Target, the divalent-cation tolerance protein CutA from an unclassified Polynucleobacter: MSKICLLITTFPSAEEAQVFGKLVVGNHLAACIQIQAPCTSIYQWEGVLETTQEYPVHIKTASSNKEALKKFIREHHSYEVPEIVCIDVDDVDTTYAEWVVNQTNKENKK

Starting antibody Fv, with heavy (HC) and light (LC) chains each numbered sequentially: VH: QVQLQESGPGLVKPSETLSLTCTVSGGRITPPYATWIRQPPGKGLEWIGYIFLTELERYNPSLKSRVTISVDTSKSQFSLKLSSVTAADTAVYYCATFRYAAHDASGAFFVWGHGTTVTVSS VL: DIQMTQSPSSVSASVGDRVTITCRASQGISKYLAWYQQKPGKAPKLLIYAASRLESGVPSRFSGSGSGTDFTLTISSLQPEDFATYYCQQGYSSSLTFGQGTKVEIK

Predicted complex (target, then binder):
């Protein structure tokens, strides 16, 4: 149904997010990675309330690449248990969606 | 489980370059933070540096001018080069995997190699 | 660079003793501290990360506490296999540093 999805993760620094993003785009796992302004994360971890700063990362990719991208994140991420949240895109401009799919098709880029 | 093994010459002449390789097994990729640490005889641990993935390098400021860490993902290896060595560079050299715990910046070296002794002598 | 200072440099203790090792950072490092055990001729082994979290397989007699600049490793009842050198390590800055070590010896 959806042609593309939005994947959200976070990194401890902008520099690490950039290095990760270059690999993701360079390997045709996504069309675009957008590194956000830093955010404050508040959560409990093993009974302790934590407050930390992180850099949210928004990744646009073809829905057919979703599982490959999730695997790449699990394998290459700074965190042992990273945030990996996928949102299926319900409504998207057709030309934009086609660009995203084309950028993630390895056969067209080889 | 991920295992690390250092390899390279145990004896290096002064002014030459120390070159070591860490081979990663029990996993399919090199660790995100490919790290080298050393320990001079009878002394404490000294972090040399790491490389994040293949691009972001961080080095101990006291060694930065002489050290390069590189990754060969196709061979599941990463390496250390330390140039212009002296007797002060005699140590046990360890490779290690560094990572952060989930959702906090509390990183640690979870897996260590066995260590390899490098002696700098004429 | 953030200096990590351990105290004491050595401790003489008997099996069953409670052993406490401290680590002080030269500036605040939040909870970004790890503890390692090293036996002669062996690589260091991670005991505790995030100041207080035990690594898998580490006996519960080991505990860590602290935040900011002052941190403590405690062995509640020393066992024969616990005679070793212990290192703290900060992971707060981009230049990682270790404490100088604390040797726990048989009395």
């Amino acid at each position: 149904m959806s042609k593309i999805c939005l994947l959200i993760t976070t990194f401890p620094s902008a520099e690490e997010a950039q290095v990760f993003g270059k690999l993701v785009v360079g390997n045709h796992l996504a069309a675009c990675i957008q590194i956000q302004a830093p955010c404050t994360s508040i959560y409990q971890w093993e009974g302790v309330l934590e407050t930390t700063q992180e850099y949210p990362v928004h990744i646009k990719t073809a829905s057919s690449n979703k599982e490959a991208l999730k695997k790449f994140i699990r394998e290459h991420h700074s965190y042992e248990v990273p945030e990996i949240v996928c949102i299926d895109v319900d409504d998207v401009d057709t030309t934009y969606a086609e660009w995203v799919v084309n950028q993630t098709n390895k056969e067209n880029k080889k | 489980q991920v295992q690390l093994q250092e390899s390279g010459p145990g004896l290096v002449k002064p002014s030459e370059t120390l070159s070591l390789t860490c081979t990663v097994s029990g996993g399919r990729i090199t660790p995100p933070y490919a790290t080298w640490i050393r320990q001079p005889p009878g002394k404490g641990l000294e972090w040399i540096g790491y490389i994040f993935l293949t691009e972001l390098e961080r080095y101990n400021p006291s060694l930065k001018s002489r050290v390069t860490i590189s990754v060969d993902t196709s061979k599941s290896q990463f390496s250390l080069k330390l140039s212009s060595v002296t007797a002060a560079d005699t140590a046990v050299y360890y490779c290690a995997t560094f990572r952060y715990a989930a959702h906090d910046a509390s990183g640690a070296f979870f897996v260590w190699g066995h260590g390899t002794t490098v002696t700098v002598s004429s | 660079d953030i200096q990590m200072t351990q105290s004491p440099s050595s401790v003489s203790a008997s099996v069953g003793d409670r052993v406490t090792i401290t680590c002080r950072a030269s500036q605040g490092i939040s909870k970004y501290l790890a503890w390692y055990q090293q036996k002669p001729g062996k690589a260091p082994k991670l005991l505790i990360y995030a100041a207080s979290r035990l690594e898998s397989g580490v006996p519960s007699r080991f505990s860590g506490s602290g935040s900011g600049t002052d941190f403590t490793l405690t062995i509640s009842s020393l066992q024969p296999e616990d005679f070793a050198t212990y290192y703290c390590q900060q992971g707060y800055s981009s230049s990682l540093t270790f404490g100088q070590g604390t040797k726990v010896e048989i009395k």

All structures and binding outcomes described here were predicted by computation, not measured.

## Candidate 1: HC 56

HC Leu56→Val, in CDR-H2, lowered computed binding relative to the starting design. The leucine had rested against target Glu15. A shorter, β-branched valine might not reach that far, but the candidate could not be placed reliably on the target, so the cause stayed uncertain. The starting sequence remained the working design.

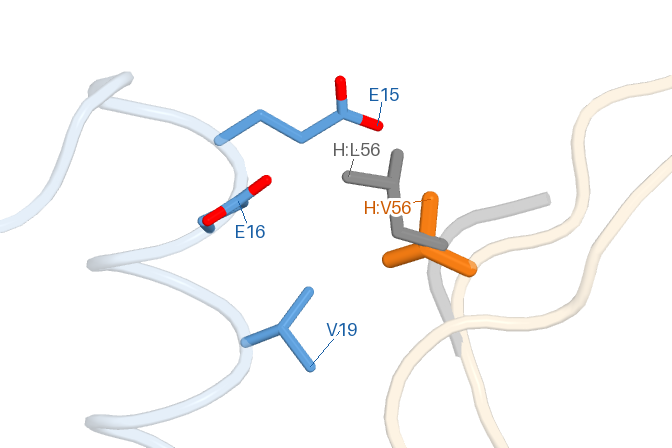
HC Leu56→Val, with the old side chain gray, the new one orange, and target Glu15, Glu16 and Val19 blue. Here and below, any dashes link polar atoms that lie close in one sampled model; the description keeps to bonds found in a majority of the models.

## Candidate 2: HC 102 and 103

HC Ala102→Phe and HC His103→Lys, both in CDR-H3, together gave a predicted gain. The phenylalanine kept alanine's contacts with target Trp45 and Val81 and also reached Tyr43. The lysine lost histidine's backbone hydrogen bond to target Tyr43 but lay against Tyr43 and Tyr79 and formed salt bridges with Glu54 and Glu83. Elsewhere, HC Arg28 paired with target Glu80.

A ring in an aromatic patch and a positive charge between carboxylates could each have helped, and their effects were not separated. This became the working design.

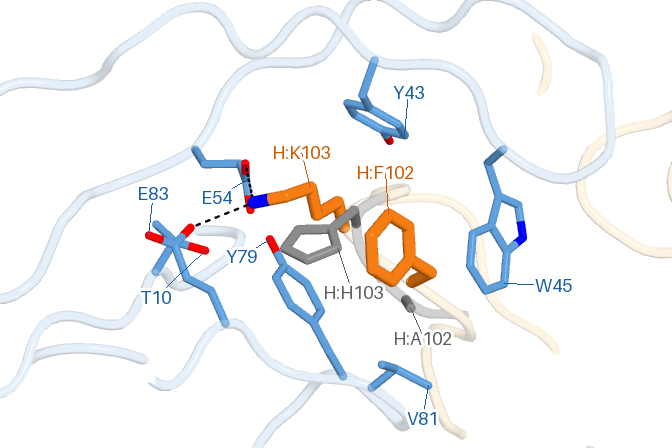
HC Ala102→Phe and His103→Lys among target Tyr43, Trp45, Glu54, Val81 and Glu83.

## Candidate 3: HC 99

With HC Arg99→Lys, in CDR-H3, computed binding was essentially unchanged. Lysine preserved the salt bridge with target Glu80 while giving up arginine's hydrogen bonds to the backbone of target His77 and Tyr79. The charge therefore seemed more important than those extra bonds. The working design kept its arginine.

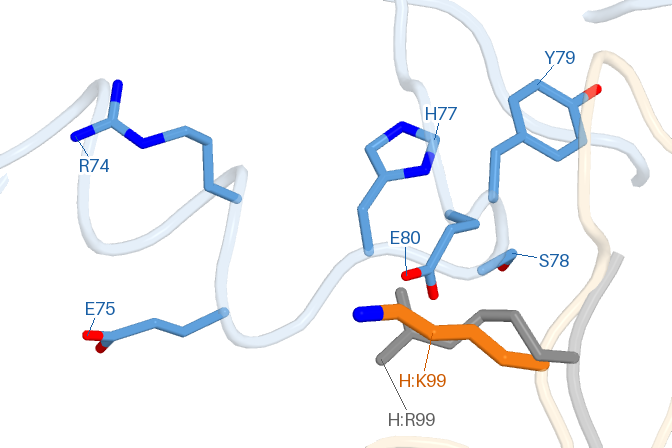
HC Arg99→Lys beside target His77, Tyr79 and Glu80.

## Candidate 4: HC 33 and 101

The pair HC Tyr33→Leu (CDR-H1) and HC Ala101→His (CDR-H3) came out behind in the prediction. Tyrosine had hydrogen-bonded to target Glu16 and Ser78, which leucine, lacking a hydroxyl, only grazed. Alanine had shared a main-chain hydrogen bond with target Val81, whereas the bulkier histidine hardly met that residue. Either loss could have been responsible, and neither substitution was kept.

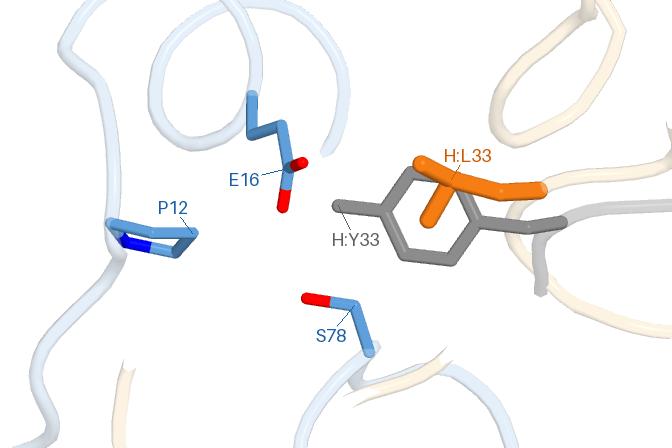
HC Tyr33→Leu near target Pro12, Glu16 and Ser78.

## Candidate 5: HC 30 and 99, LC 31

Combining HC Thr30→Tyr, HC Arg99→Lys and LC Lys31→Arg left the prediction about level. The new CDR-H1 tyrosine met target His76, where threonine had made no lasting contact. HC Lys99 retained the salt bridge to target Glu80, and LC Arg31, in CDR-L1, retained the one to target Glu50, although LC Arg53 lost its own bridge to that glutamate. The effects may have been small or may have cancelled. Nothing was carried forward.

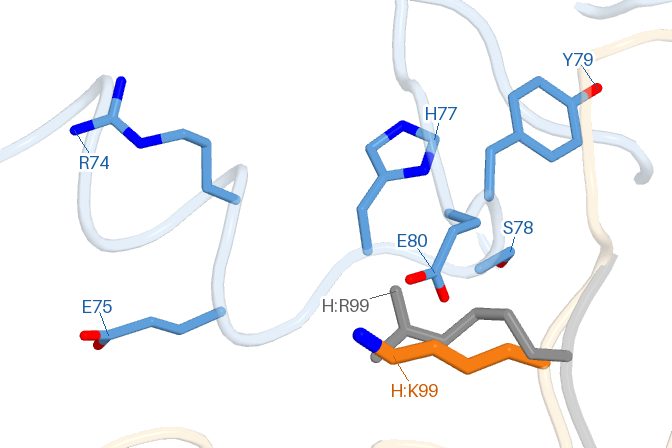
HC Arg99→Lys shown with target His77, Ser78, Tyr79 and Glu80.

## Candidate 6: HC 55 and 102

HC Glu55→Tyr with HC Phe102→Tyr was computed to be unfavorable. In CDR-H2, HC Tyr55 settled against target Val19, which glutamate had only skimmed. HC Tyr102 stayed with target Tyr43 and Trp45 but lost Val81, and HC Tyr33 lost its hydrogen bond to target Ser78. A hydroxyl may have suited the nonpolar surface around target Val81 poorly, though the paired substitutions left that unproven. Both were dropped.

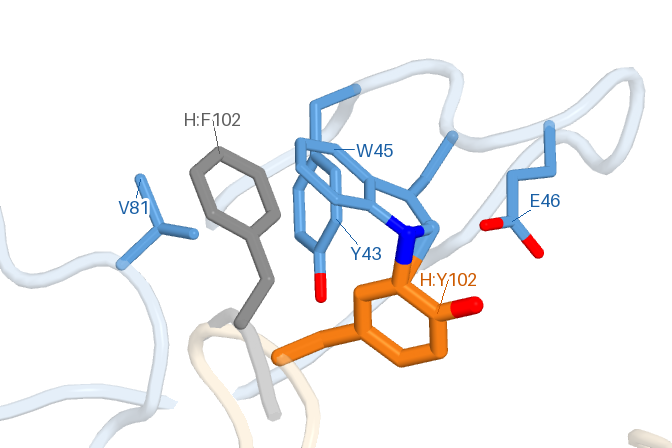
HC Phe102→Tyr next to target Tyr43, Trp45 and Val81.

## Candidate 7: HC 53, LC 31

HC Leu53→Arg and LC Lys31→Leu produced a large predicted loss. In CDR-H2, HC Leu53 had nestled among target Val19, Phe20, Leu23 and His76, while LC Lys31 had paired with target Glu50. No dependable arrangement of the new complex emerged. Putting a charge into a largely hydrophobic patch while removing one beside a carboxylate was a plausible explanation. The working design stood.

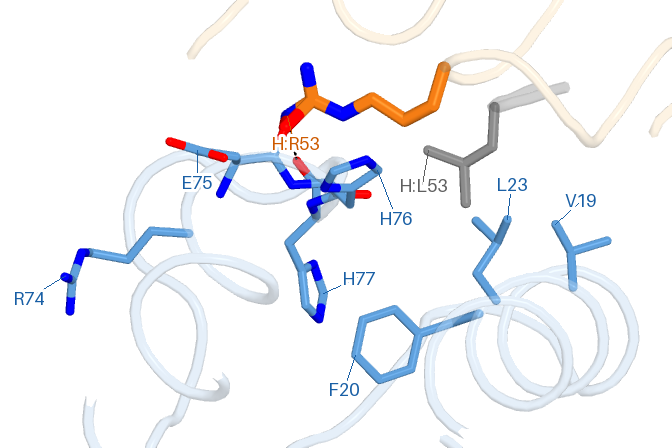
HC Leu53→Arg with target Val19, Phe20, Leu23 and His76.

## Candidate 8: HC 99 and 104, LC 31

With HC Arg99→Lys, HC Asp104→Asn and LC Lys31→Arg, computed binding went up. In CDR-H3, HC Asp104 had made a backbone hydrogen bond to target Tyr43 but sat near the like charge of target Glu50. Neutral asparagine made only faint contacts. HC Lys99 kept the bridge to target Glu80, and LC Arg31 kept the bridge to target Glu50 while reaching Val48.

Because the other two substitutions had appeared in candidate 5 without benefit, relief of repulsion at HC 104 was the likeliest explanation, although it was not tested alone. All three entered the working design.

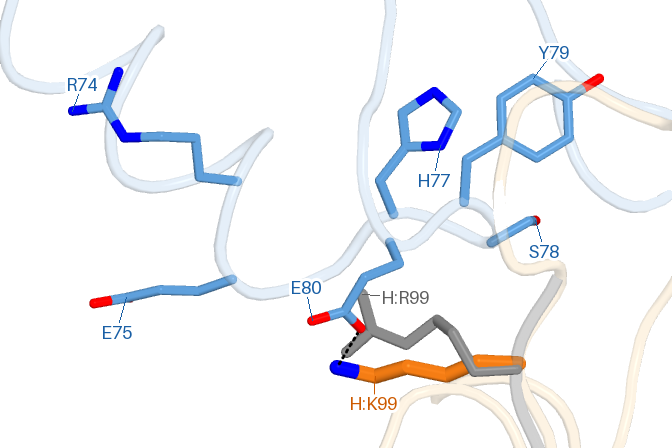
HC Arg99→Lys alongside target Arg74, His77, Tyr79 and Glu80.

## Candidate 9: HC 52

HC Phe52→Tyr, in CDR-H2, fell behind the working design in the prediction. Phenylalanine had lain against target Glu16, Val19 and Ser78. Tyrosine added a hydrogen bond to the backbone of target His76 but lost Val19. Meanwhile, HC Pro32 left target His76 and His77, and HC Tyr33 lost its bond to target Ser78. Accommodating the hydroxyl apparently cost more than the new bond returned, and phenylalanine stayed.

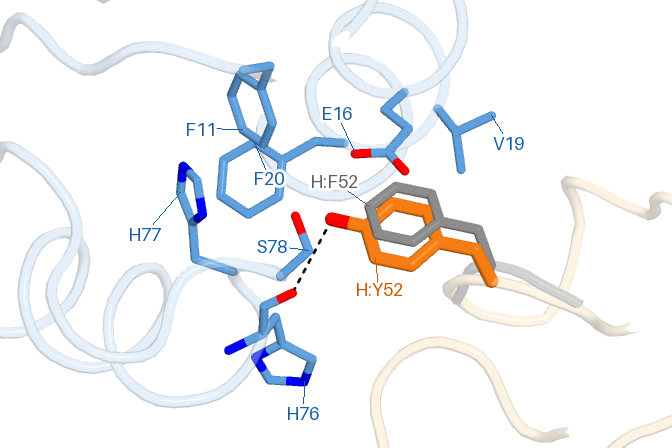
HC Phe52→Tyr amid target Glu16, Val19, His76 and Ser78.

## Candidate 10: HC 103, LC 31 and 53

HC Lys103→Trp, LC Arg31→Lys and LC Arg53→His sent computed binding sharply down. Tryptophan contacted target Tyr43 and Tyr79 but could not replace the salt bridges to Glu54 and Glu83. LC Lys31 held target Glu50 but lost Val48. In CDR-L2, LC His53 made hydrogen bonds to target Glu46 and Glu50 where arginine had made salt bridges. Removing two positive charges from an interface with so many target glutamates probably mattered, though no single substitution could be blamed. None was adopted.

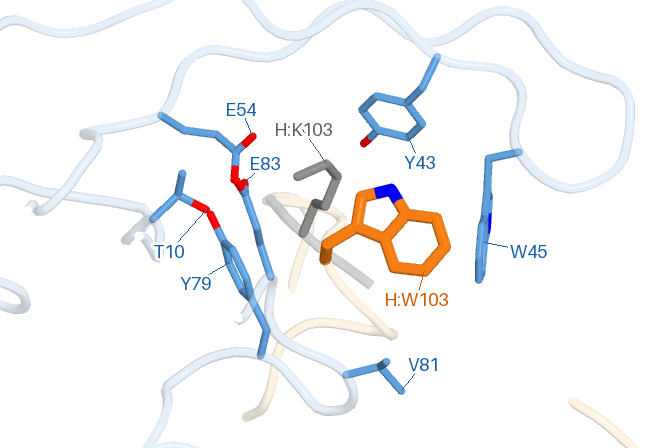
HC Lys103→Trp near target Tyr43, Glu54, Tyr79 and Glu83.

## Candidate 11: HC 33, 56 and 102

Together, HC Tyr33→Gly, HC Leu56→Lys and HC Phe102→Trp were computed to be strongly unfavorable. The tyrosine had hydrogen-bonded to target Glu16 and Ser78, the leucine had touched target Glu15 and Glu16, and the phenylalanine had covered target Tyr43, Trp45 and Val81. Glycine necessarily removed a side chain, and tryptophan might have been too bulky, but the modelled complex was too uncertain to show what happened. The candidate was set aside.

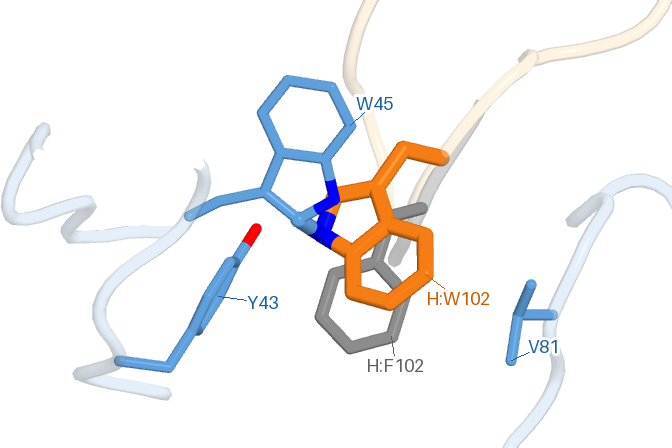
HC Phe102→Trp with target Tyr43, Trp45 and Val81.

## Candidate 12: HC 28

HC Arg28→Phe, in CDR-H1, came out ahead in the prediction. Arginine had hydrogen-bonded to the backbone of target Arg74 and Glu75 and leaned on Glu75. Phenylalanine gave up those bonds and lay across both target Glu75 and His76. In addition, HC Lys99 gained a hydrogen bond to the target Arg74 backbone, and HC Asn104 gained one to target Glu50. A flat ring seemed to cover this helix end better than a flexible, charged chain. The substitution joined the working design.

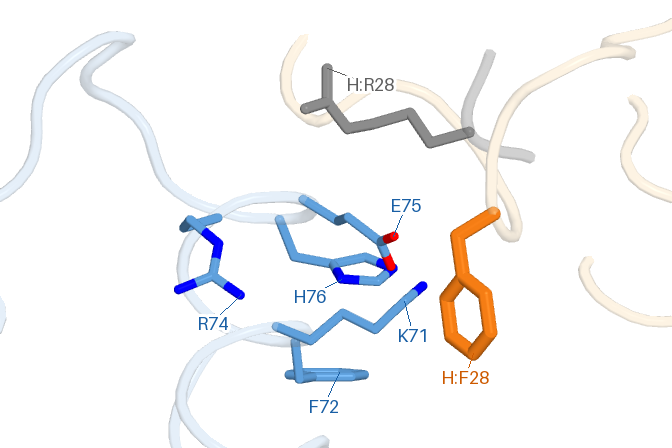
HC Arg28→Phe beside target Arg74, Glu75 and His76.

## Candidate 13: HC 29

HC Ile29→Ala, at the next CDR-H1 position, brought a predicted loss. Both side chains only brushed target His76, so the contacts did not explain the result. Isoleucine may have supported the shape of the loop, and it was retained.

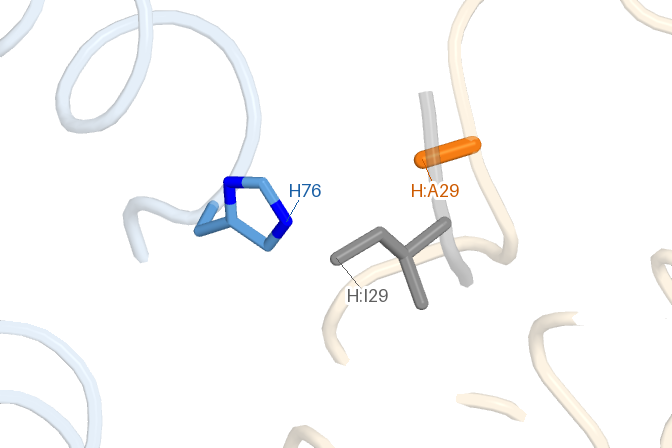
HC Ile29→Ala near target His76.

## Candidate 14: LC 53

After LC Arg53→Tyr, computed binding went down. Tyrosine lay against target Trp45 and Glu46 and hydrogen-bonded to the Trp45 backbone, but arginine's salt bridge to Glu46 was gone. HC Ser106 lost contact with target Trp45, and hydrogen bonds from HC Asn104 and LC Arg31 also disappeared. The ring apparently could not make up for the lost charge and disturbed neighbors, and arginine remained.

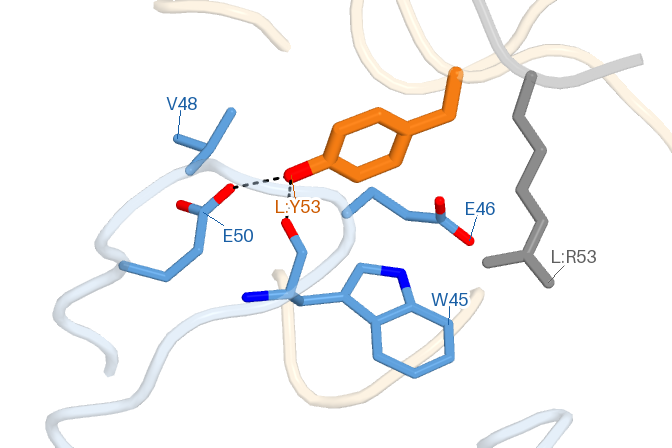
LC Arg53→Tyr next to target Trp45, Glu46 and Glu50.

## Candidate 15: HC 53

HC Leu53→Ile came out far behind in the prediction. Isoleucine still met target Val19, Phe20 and Leu23 but no longer reached His76, and the bond from HC Tyr33 to target Ser78 was among the losses elsewhere. Since the two residues are isomers, the site seemed to depend on side-chain shape as well as hydrophobicity. Leucine was kept.

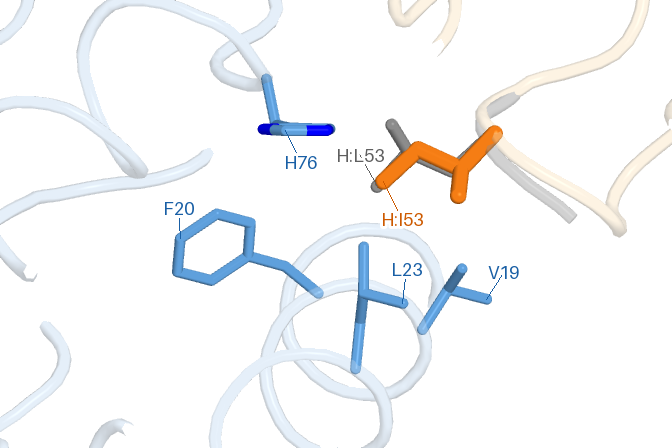
HC Leu53→Ile among target Val19, Phe20, Leu23 and His76.

## The final design

Candidate 12 was the best overall, far ahead of the start in predicted binding. It carried HC Arg28→Phe, Arg99→Lys, Ala102→Phe, His103→Lys and Asp104→Asn, plus LC Lys31→Arg.

Final sequence: VH: QVQLQESGPGLVKPSETLSLTCTVSGGFITPPYATWIRQPPGKGLEWIGYIFLTELERYNPSLKSRVTISVDTSKSQFSLKLSSVTAADTAVYYCATFKYAFKNASGAFFVWGHGTTVTVSS VL: DIQMTQSPSSVSASVGDRVTITCRASQGISRYLAWYQQKPGKAPKLLIYAASRLESGVPSRFSGSGSGTDFTLTISSLQPEDFATYYCQQGYSSSLTFGQGTKVEIK

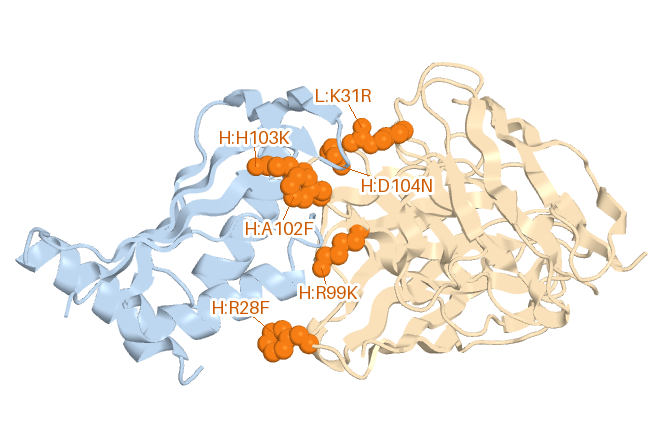
The final complex, with the target pale blue, the binder pale orange and side chains that differ from the start as orange spheres.

## What the predictions favored

On the target's helices, the predictions favored closely fitted nonpolar side chains: HC Leu53 against target Val19, Phe20, Leu23 and His76, HC Phe52 beside it, and HC Phe28 over target Glu75 and His76. HC Ile29 was preferred to alanine despite little direct contact. HC Tyr33 supplied hydrogen bonds to target Glu16 and Ser78, though it was never varied alone.

In CDR-H3, the favored design placed HC Phe102 on target Tyr43, Trp45 and Val81, while the untested HC Tyr100 paired its backbone with target Ser78 and Glu80. Positive residues met the surrounding target glutamates: HC Lys103 at Glu54 and Glu83, lysine or arginine at HC 99 for Glu80, LC Arg31 at Glu50, and LC Arg53 at Glu46. A neutral amide at HC 104 appeared to suit target Glu50 better than an acid.

The predictions argued against isoleucine at HC 53, a hydroxyl on HC Phe52, valine at HC 56 and tyrosine at LC 53. Less directly, combined substitutions disfavored a charge at HC 53, loss of the charge at HC 103, and a larger or more polar ring at HC 102.